# Design review: a minibinder for a MogA/MoaB family protein

The target is a MogA/MoaB family molybdenum cofactor biosynthesis protein from Raoultibacter massiliensis. Its site is a mostly helical surface where alanines and valines lie among acidic residues and a few arginines.

Target sequence: MPDKSVRFAIVTCSDTRDLSQDTAGAALEERIAEQGWECASHVVVKDERADIAAAIVEATDNLEVDVVLTCGGSGLSLRDVTPEATQDVCDRNVPGIAEAMRAHSIAITPHAMLSRALCMQRGRALVINLPGSKKAACENWEGVLPALGHAVSMMAGEGH

Starting 83-residue minibinder: MSRVEELLREMKEIYERRRDEMSPGAREMAEHFLSRAEAGELDLRKMANYATILRDYGKKHDPNAYEVGREMLAEARRRLRRQ

The predicted pose of the binder on its target:
Amino acid sequence: MPDKSVRFAIVTCSDTRDLSQDTAGAALEERIAEQGWECASHVVVKDERADIAAAIVEATDNLEVDVVLTCGGSGLSLRDVTPEATQDVCDRNVPGIAEAMRAHSIAITPHAMLSRALCMQRGRALVINLPGSKKAACENWEGVLPALGHAVSMMAGEGH
Amino acid sequence: MSRVEELLREMKEIYERRRDEMSPGAREMAEHFLSRAEAGELDLRKMANYATILRDYGKKHDPNAYEVGREMLAEARRRLRRQ
Repeated sequence: MPDKSVRFAIVTCSDTRDLSQDTAGAALEERIAEQGWECASHVVVKDERADIAAAIVEATDNLEVDVVLTCGGSGLSLRDVTPEATQDVCDRNVPGIAEAMRAHSIAITPHAMLSRALCMQRGRALVINLPGSKKAACENWEGVLPALGHAVSMMAGEGH
Repeated sequence: MSRVEELLREMKEIYERRRDEMSPGAREMAEHFLSRAEAGELDLRKMANYATILRDYGKKHDPNAYEVGREMLAEARRRLRRQ
């Protein structure tokens, strides 16, 4: 088979920013490109549970990306509902990735203990919750990067 | 009438038939997306995505929401196939 690039969607969850203001998402696009991977979509949605879930479904079911990165909405605010939206539409938890992100971030700041971020599968896609600030999103990206290439390979090819 | 307007009308009817049996969370989810559709913010594919999330949420948490989402999704898919 021809080589396949890993395809990503970025779903930023923010009540206040539009796409032109999403410096965290833009930094993640750069990071994806650095790996030779493709960012097929980058959108910003409000911190509304149904809207976040619908953006995930668009990315996984219509765009058929391999990985969805959500940015924002994983903290303790009552408006932070990204983990719940992820659970609404995903099938299987991948706890080791979320644990790795938290462990990496806790080494930087104990406030990372407050993260409610998840990693789950919807069908053949991986959905990973990242924090909303540029600094934190990039730090968490570094925490999962060692496993991402292998994880996508496992989901796409190694058992099929 | 546009396919979006036809679908919205059908989805509202499907929702209204069962809404009293749905949980408050499922009703909030359905009403949120129907409001966005009413405001002209959604096309057929996006409406199908919202029906999908209502179905998937309902499968886990609320059998009535599951049935509503399934029925809405069937109506959305019928209209998408006419393209």

The binder meets the site with helices 2 and 3. Every structure here is predicted, and every binding outcome is inferred from those models rather than measured. Each round mutates the parent, meaning the best design so far.

## 1. p.Gly25Glu

Binder Gly25, in helix 2, has no persistent contact with the target. Variant p.Gly25Glu shows a predicted gain in affinity and becomes the parent.

The glutamate finds no lasting partner either, while binder Ile53 loses its packing against target Ala50 and Val57. The contacts do not explain the gain, though replacing glycine may steady the helix.

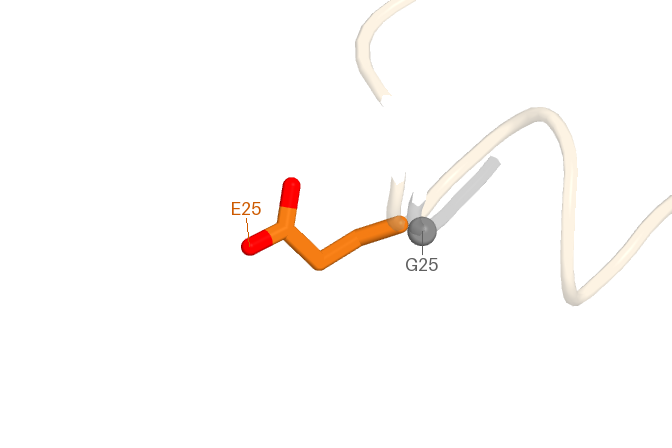
The p.Gly25Glu site, with no target residue near enough to draw; close-ups show old side chains in gray, new ones in orange and target residues in blue. Dashes in these pictures mark polar contacts in a single prediction; the text follows the consensus of the predictions, so the two can differ.

## 2. p.Ile53Val

Binder Ile53, in helix 3, rests against target Ala53, Ala54 and Val89. The computed consequence of p.Ile53Val is greatly strengthened binding, and the parent now carries both mutations.

Valine keeps the same partners. Binder Asp56 gains packing against target Val89, and binder Lys60 loses its hydrogen bond to the backbone of target Gln87. Trimming the side chain may let helix 3 settle differently on this nonpolar patch.

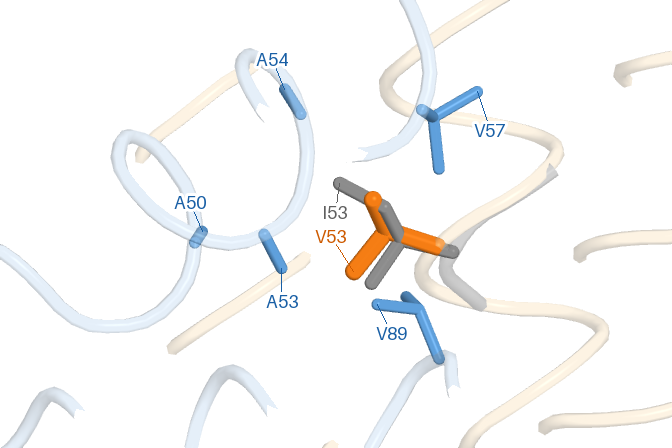
Mutation p.Ile53Val with target Ala50, Ala53, Ala54, Val57 and Val89.

## 3. p.Arg55His

Binder Arg55, in helix 3, sits near another positive charge, target Arg122. The p.Arg55His variant is predicted to bind about as well as the parent, which stays.

Histidine makes no lasting target contact, and binder Asn49 picks up packing against target Ala54. The like-charge pairing probably costs little.

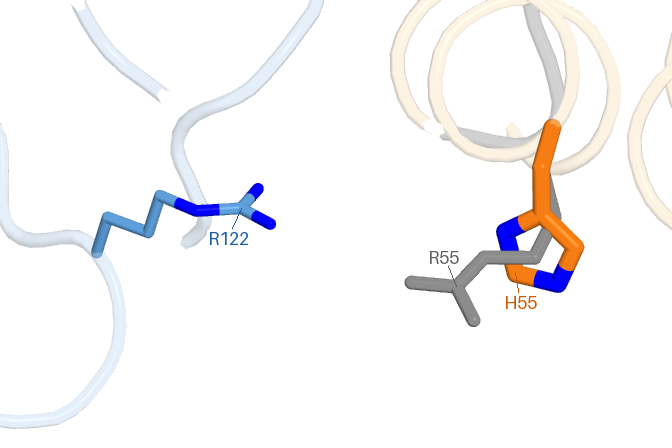
Mutation p.Arg55His with target Arg122.

## 4. p.Glu25Asp

In the current parent, binder Glu25 now lies against target Arg49 and forms a salt bridge with it. With p.Glu25Asp, the binder is expected to be an essentially unchanged partner, so glutamate stays.

The shorter aspartate keeps the bridge but loses the packing, which therefore seems dispensable.

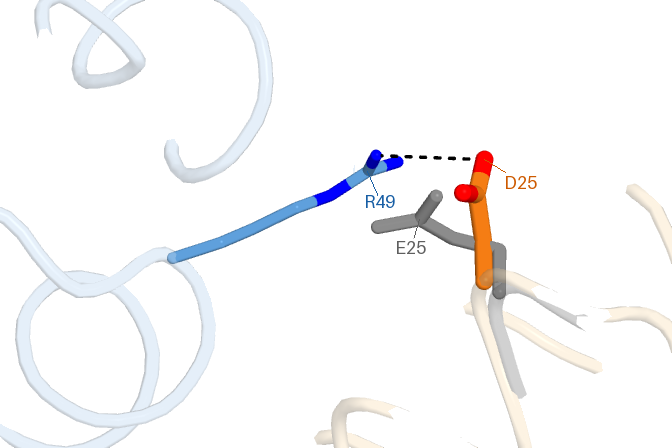
Mutation p.Glu25Asp with target Arg49.

## 5. p.Tyr50Arg

Binder Tyr50, in helix 3, covers target Ala50, Asp51 and Ala54 and hydrogen bonds to that aspartate. For the binder carrying p.Tyr50Arg, modelled association is strongly disfavored relative to the parent, and the mutation is dropped.

Arginine forms a salt bridge with target Asp51 and still lies against it and Ala54, but leaves Ala50. Binder His32 also loses contact with target Glu48. A flexible, charged chain likely cannot replace an aromatic ring over these small nonpolar residues, even with a complementary charge nearby.

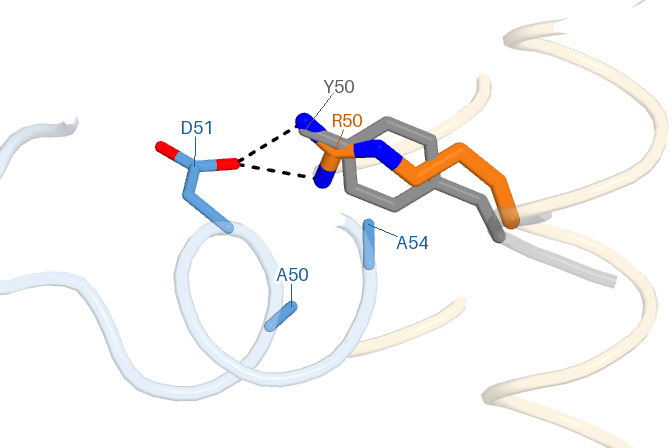
Mutation p.Tyr50Arg with target Ala50, Asp51 and Ala54.

## 6. p.Thr52Lys

Binder Thr52, in helix 3, touches target Val57. Variant p.Thr52Lys shows no appreciable change in predicted affinity and is not kept.

Lysine retains that contact and forms a salt bridge with target Asp61, but also approaches target Arg122. Attraction and repulsion may cancel.

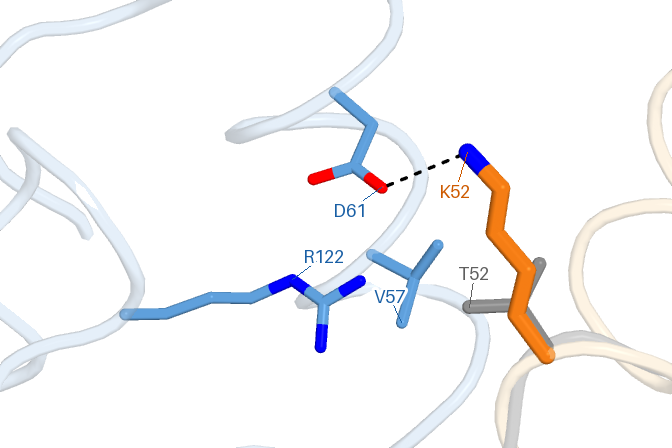
Mutation p.Thr52Lys with target Val57, Asp61 and Arg122.

## 7. p.Tyr57Pro

Binder Tyr57, in helix 3, only grazes target Arg49 and Asp88. The predicted consequence of p.Tyr57Pro is weakened binding, so tyrosine stays.

Proline rests against target Asp88, but binder Val53 and Asp56 both lose contact with target Val89, and binder Glu25 loses its salt bridge. Proline lacks the backbone amide hydrogen that a helix uses, so it probably distorts this part of the binding face.

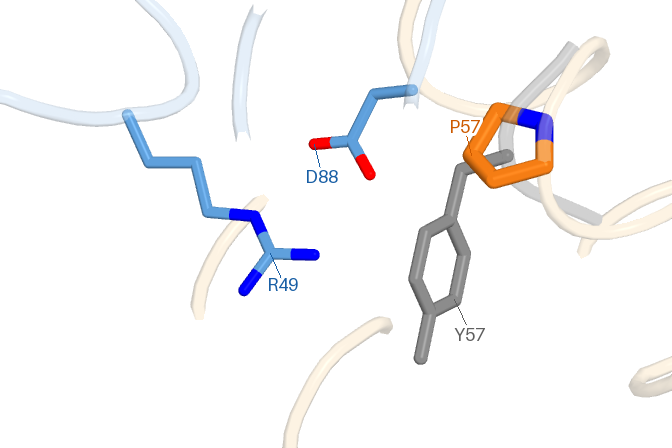
Mutation p.Tyr57Pro with target Arg49 and Asp88.

## 8. p.Met29Leu

Binder Met29, in helix 2, leans on target Arg49 and Ala50. The p.Met29Leu variant is expected to bind about as well as the parent and is not adopted.

Leucine preserves both contacts, and binder His32 gains packing against target Ala50. Either hydrophobic side chain seems adequate here.

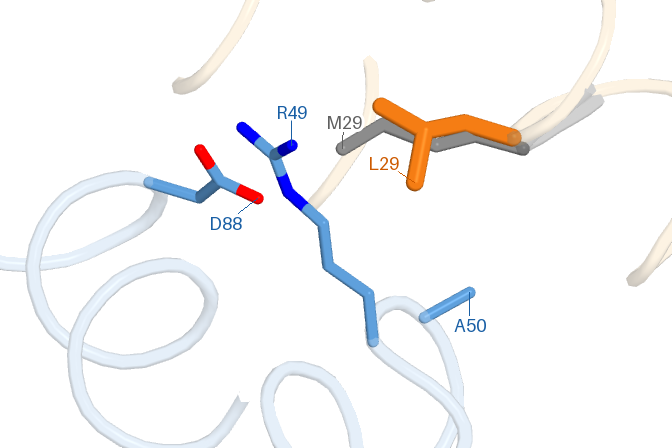
Mutation p.Met29Leu with target Arg49, Ala50 and Asp88.

## 9. p.Glu25Arg

This mutation reverses the charge of binder Glu25, the salt-bridge partner of target Arg49. If p.Glu25Arg is introduced, the target is predicted to find the binder much the same partner, and the parent stands.

The bridge and packing give way to neighboring positive charges. Such tolerance suggests that charge matters little here, perhaps because water screens it.

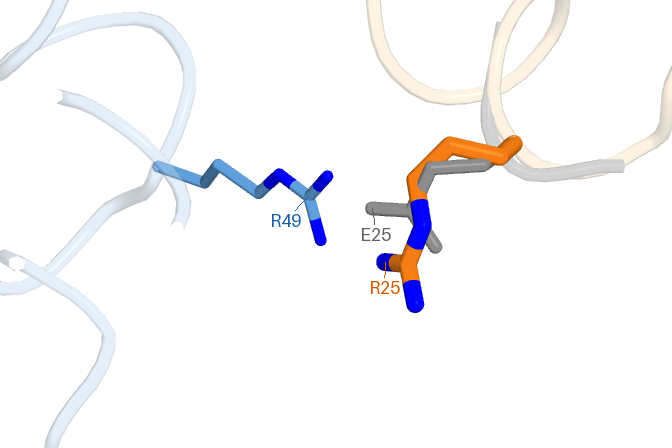
Mutation p.Glu25Arg with target Arg49.

## 10. p.Arg55Phe

An aromatic ring replaces binder Arg55, near target Arg122. For the binder carrying p.Arg55Phe, computed association is on par with the parent, so arginine remains.

Phenylalanine finds no regular partner, and the bridge from binder Glu25 to target Arg49 disappears. As with histidine, relieving the like-charge pairing appears to offer little.

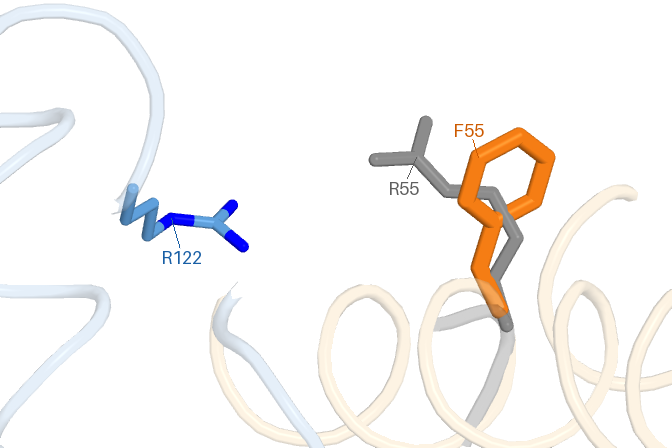
Mutation p.Arg55Phe with target Arg122.

## 11. p.Tyr57Phe

This mutation removes the hydroxyl from binder Tyr57, which brushes target Arg49 and Asp88. Variant p.Tyr57Phe leaves predicted affinity about level and is not carried forward.

The ring makes the same glancing contacts, while binder Glu25 again loses its bridge. The hydroxyl looks unnecessary, and the lost bridge alone is unlikely to explain proline's penalty.

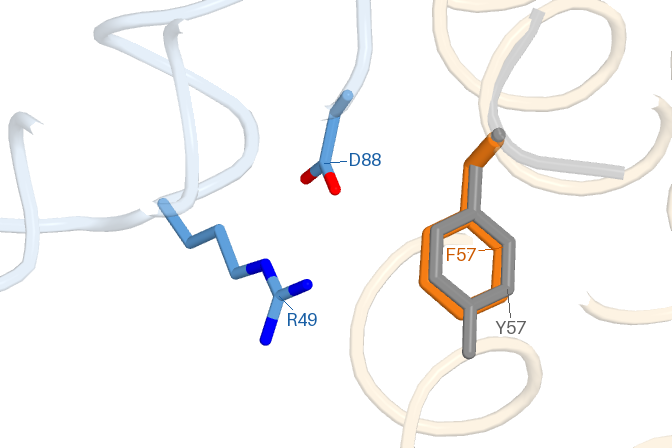
Mutation p.Tyr57Phe with target Arg49 and Asp88.

## 12. p.Val53Phe

Binder Val53 sits on target Ala53, Ala54 and Val89. The modelled consequence of p.Val53Phe is preserved binding, and valine stays.

Phenylalanine keeps target Ala53 and Val89, leaves Ala54 and reaches Ala50 and Asp88; binder Asn49 now touches target Ala54. Since a large ring fits, valine's advantage over isoleucine probably reflects shape more than size.

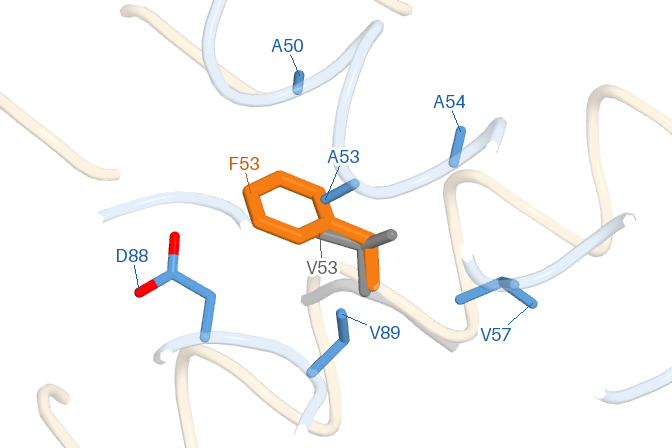
Mutation p.Val53Phe with target Ala50, Ala53, Ala54, Val57, Asp88 and Val89.

## 13. p.Lys60Arg

Binder Lys60, in helix 3, hydrogen bonds to the backbone of target Asp88 and Cys90. The p.Lys60Arg variant should, by prediction, bind about as well as the parent, which is retained.

Arginine keeps the bond to target Cys90 and exchanges the other for a salt bridge with target Asp91, apparently an even trade.

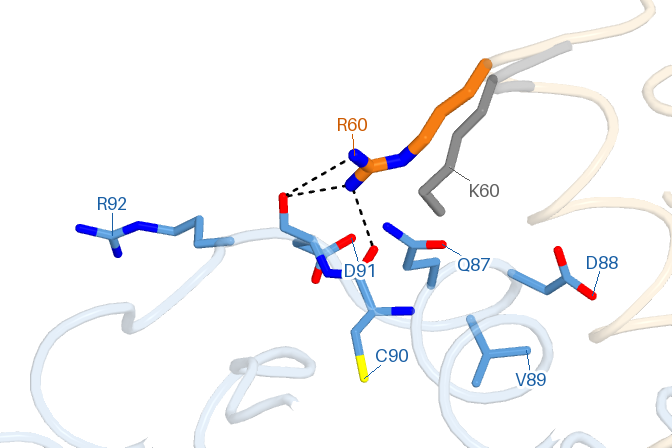
Mutation p.Lys60Arg with target Gln87 through Arg92.

## 14. p.Glu25Met

An uncharged side chain replaces binder Glu25, which pairs with target Arg49. With p.Glu25Met, the binder is expected to be neither a tighter nor a looser partner, and glutamate stays.

Methionine lies against target Arg49 without a salt bridge. Acidic, basic and nonpolar residues all fare alike, suggesting that the first round's gain comes from removing glycine.

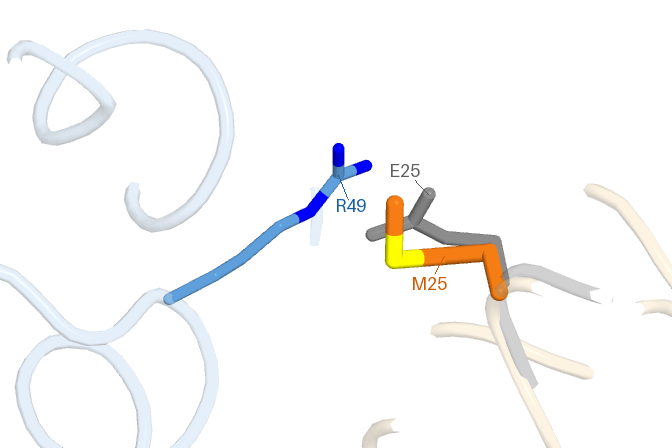
Mutation p.Glu25Met with target Arg49.

## 15. p.Arg36His

Binder Arg36, in helix 2, forms a salt bridge with target Asp51. For the binder carrying p.Arg36His, predicted association roughly matches the parent's, and the mutation is set aside.

Histidine hydrogen bonds to the aspartate instead. Binder Tyr57 gains packing against target Asp88, and binder Lys60 against target Gln87 and Asp88. Together these may offset the lost bridge.

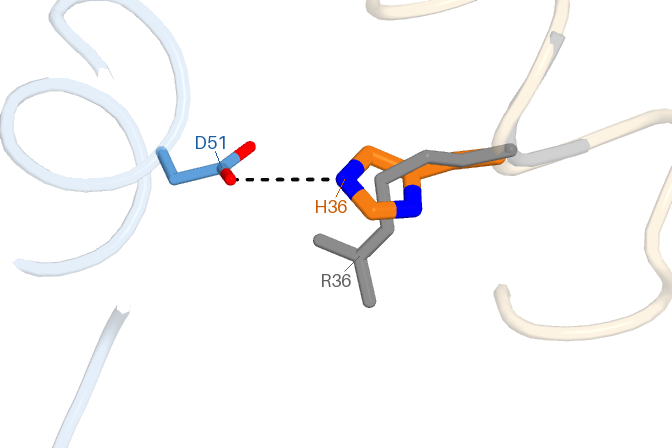
Mutation p.Arg36His with target Asp51.

## 16. p.Arg36Gln

A neutral amide replaces binder Arg36, the charged partner of target Asp51. Variant p.Arg36Gln shows essentially no change in computed affinity and is not kept.

Glutamine also hydrogen bonds to target Asp51, and binder Lys60 gains contact with target Gln87. A hydrogen-bond donor seems sufficient at this position.

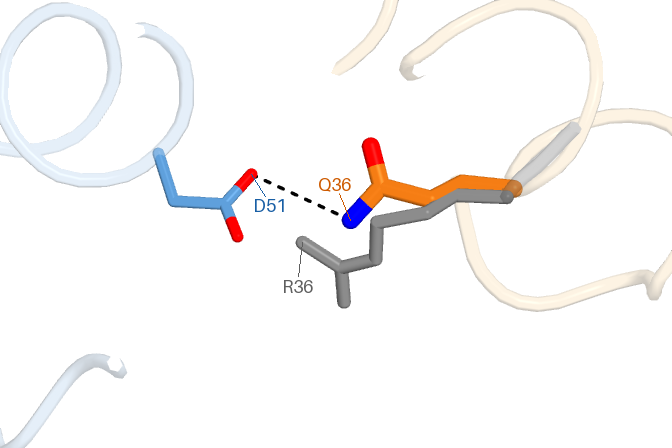
Mutation p.Arg36Gln with target Asp51.

## The best design and what the target wants

The best design carries p.Gly25Glu and p.Ile53Val. It is predicted to bind far better than the start, and its interface is modelled with confidence.

Final sequence: MSRVEELLREMKEIYERRRDEMSPEAREMAEHFLSRAEAGELDLRKMANYATVLRDYGKKHDPNAYEVGREMLAEARRRLRRQ

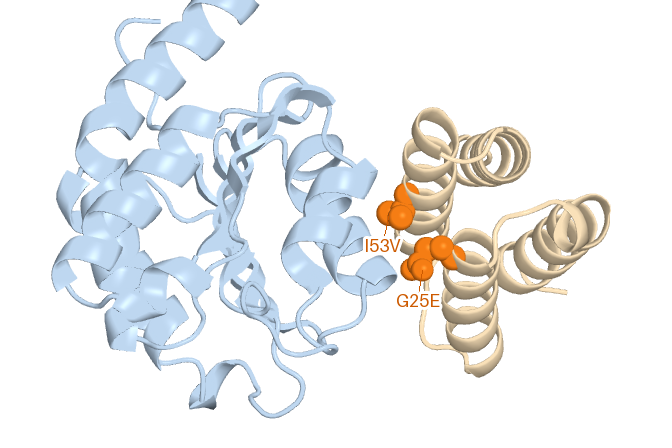
The final complex, with the target in pale blue, the binder in pale orange and side chains that differ from the start as orange spheres.

The predictions favor an intact helix 3 laid across target Ala50, Ala53, Ala54, Val57 and Val89. At binder position 50 they favor tyrosine, which both covers nonpolar surface and hydrogen bonds to target Asp51. At binder position 53, valine is preferred to isoleucine, and phenylalanine does about as well as valine.

Around this core, the models accept methionine or leucine at binder position 29, a hydrogen-bond donor at 36, tyrosine or phenylalanine at 57, and lysine or arginine at 60. Binder His32, Arg45, Asn49 and Asp56 make polar contacts along target Asp51, Glu58, Asn62 and Arg122, but their importance is untested.

The predictions argue against glycine at binder position 25, arginine at 50 and proline at 57. Adjusting charge at binder positions 25, 52 or 55 brings no further predicted gain, so nonpolar fit and sound helices appear to matter more than extra salt bridges.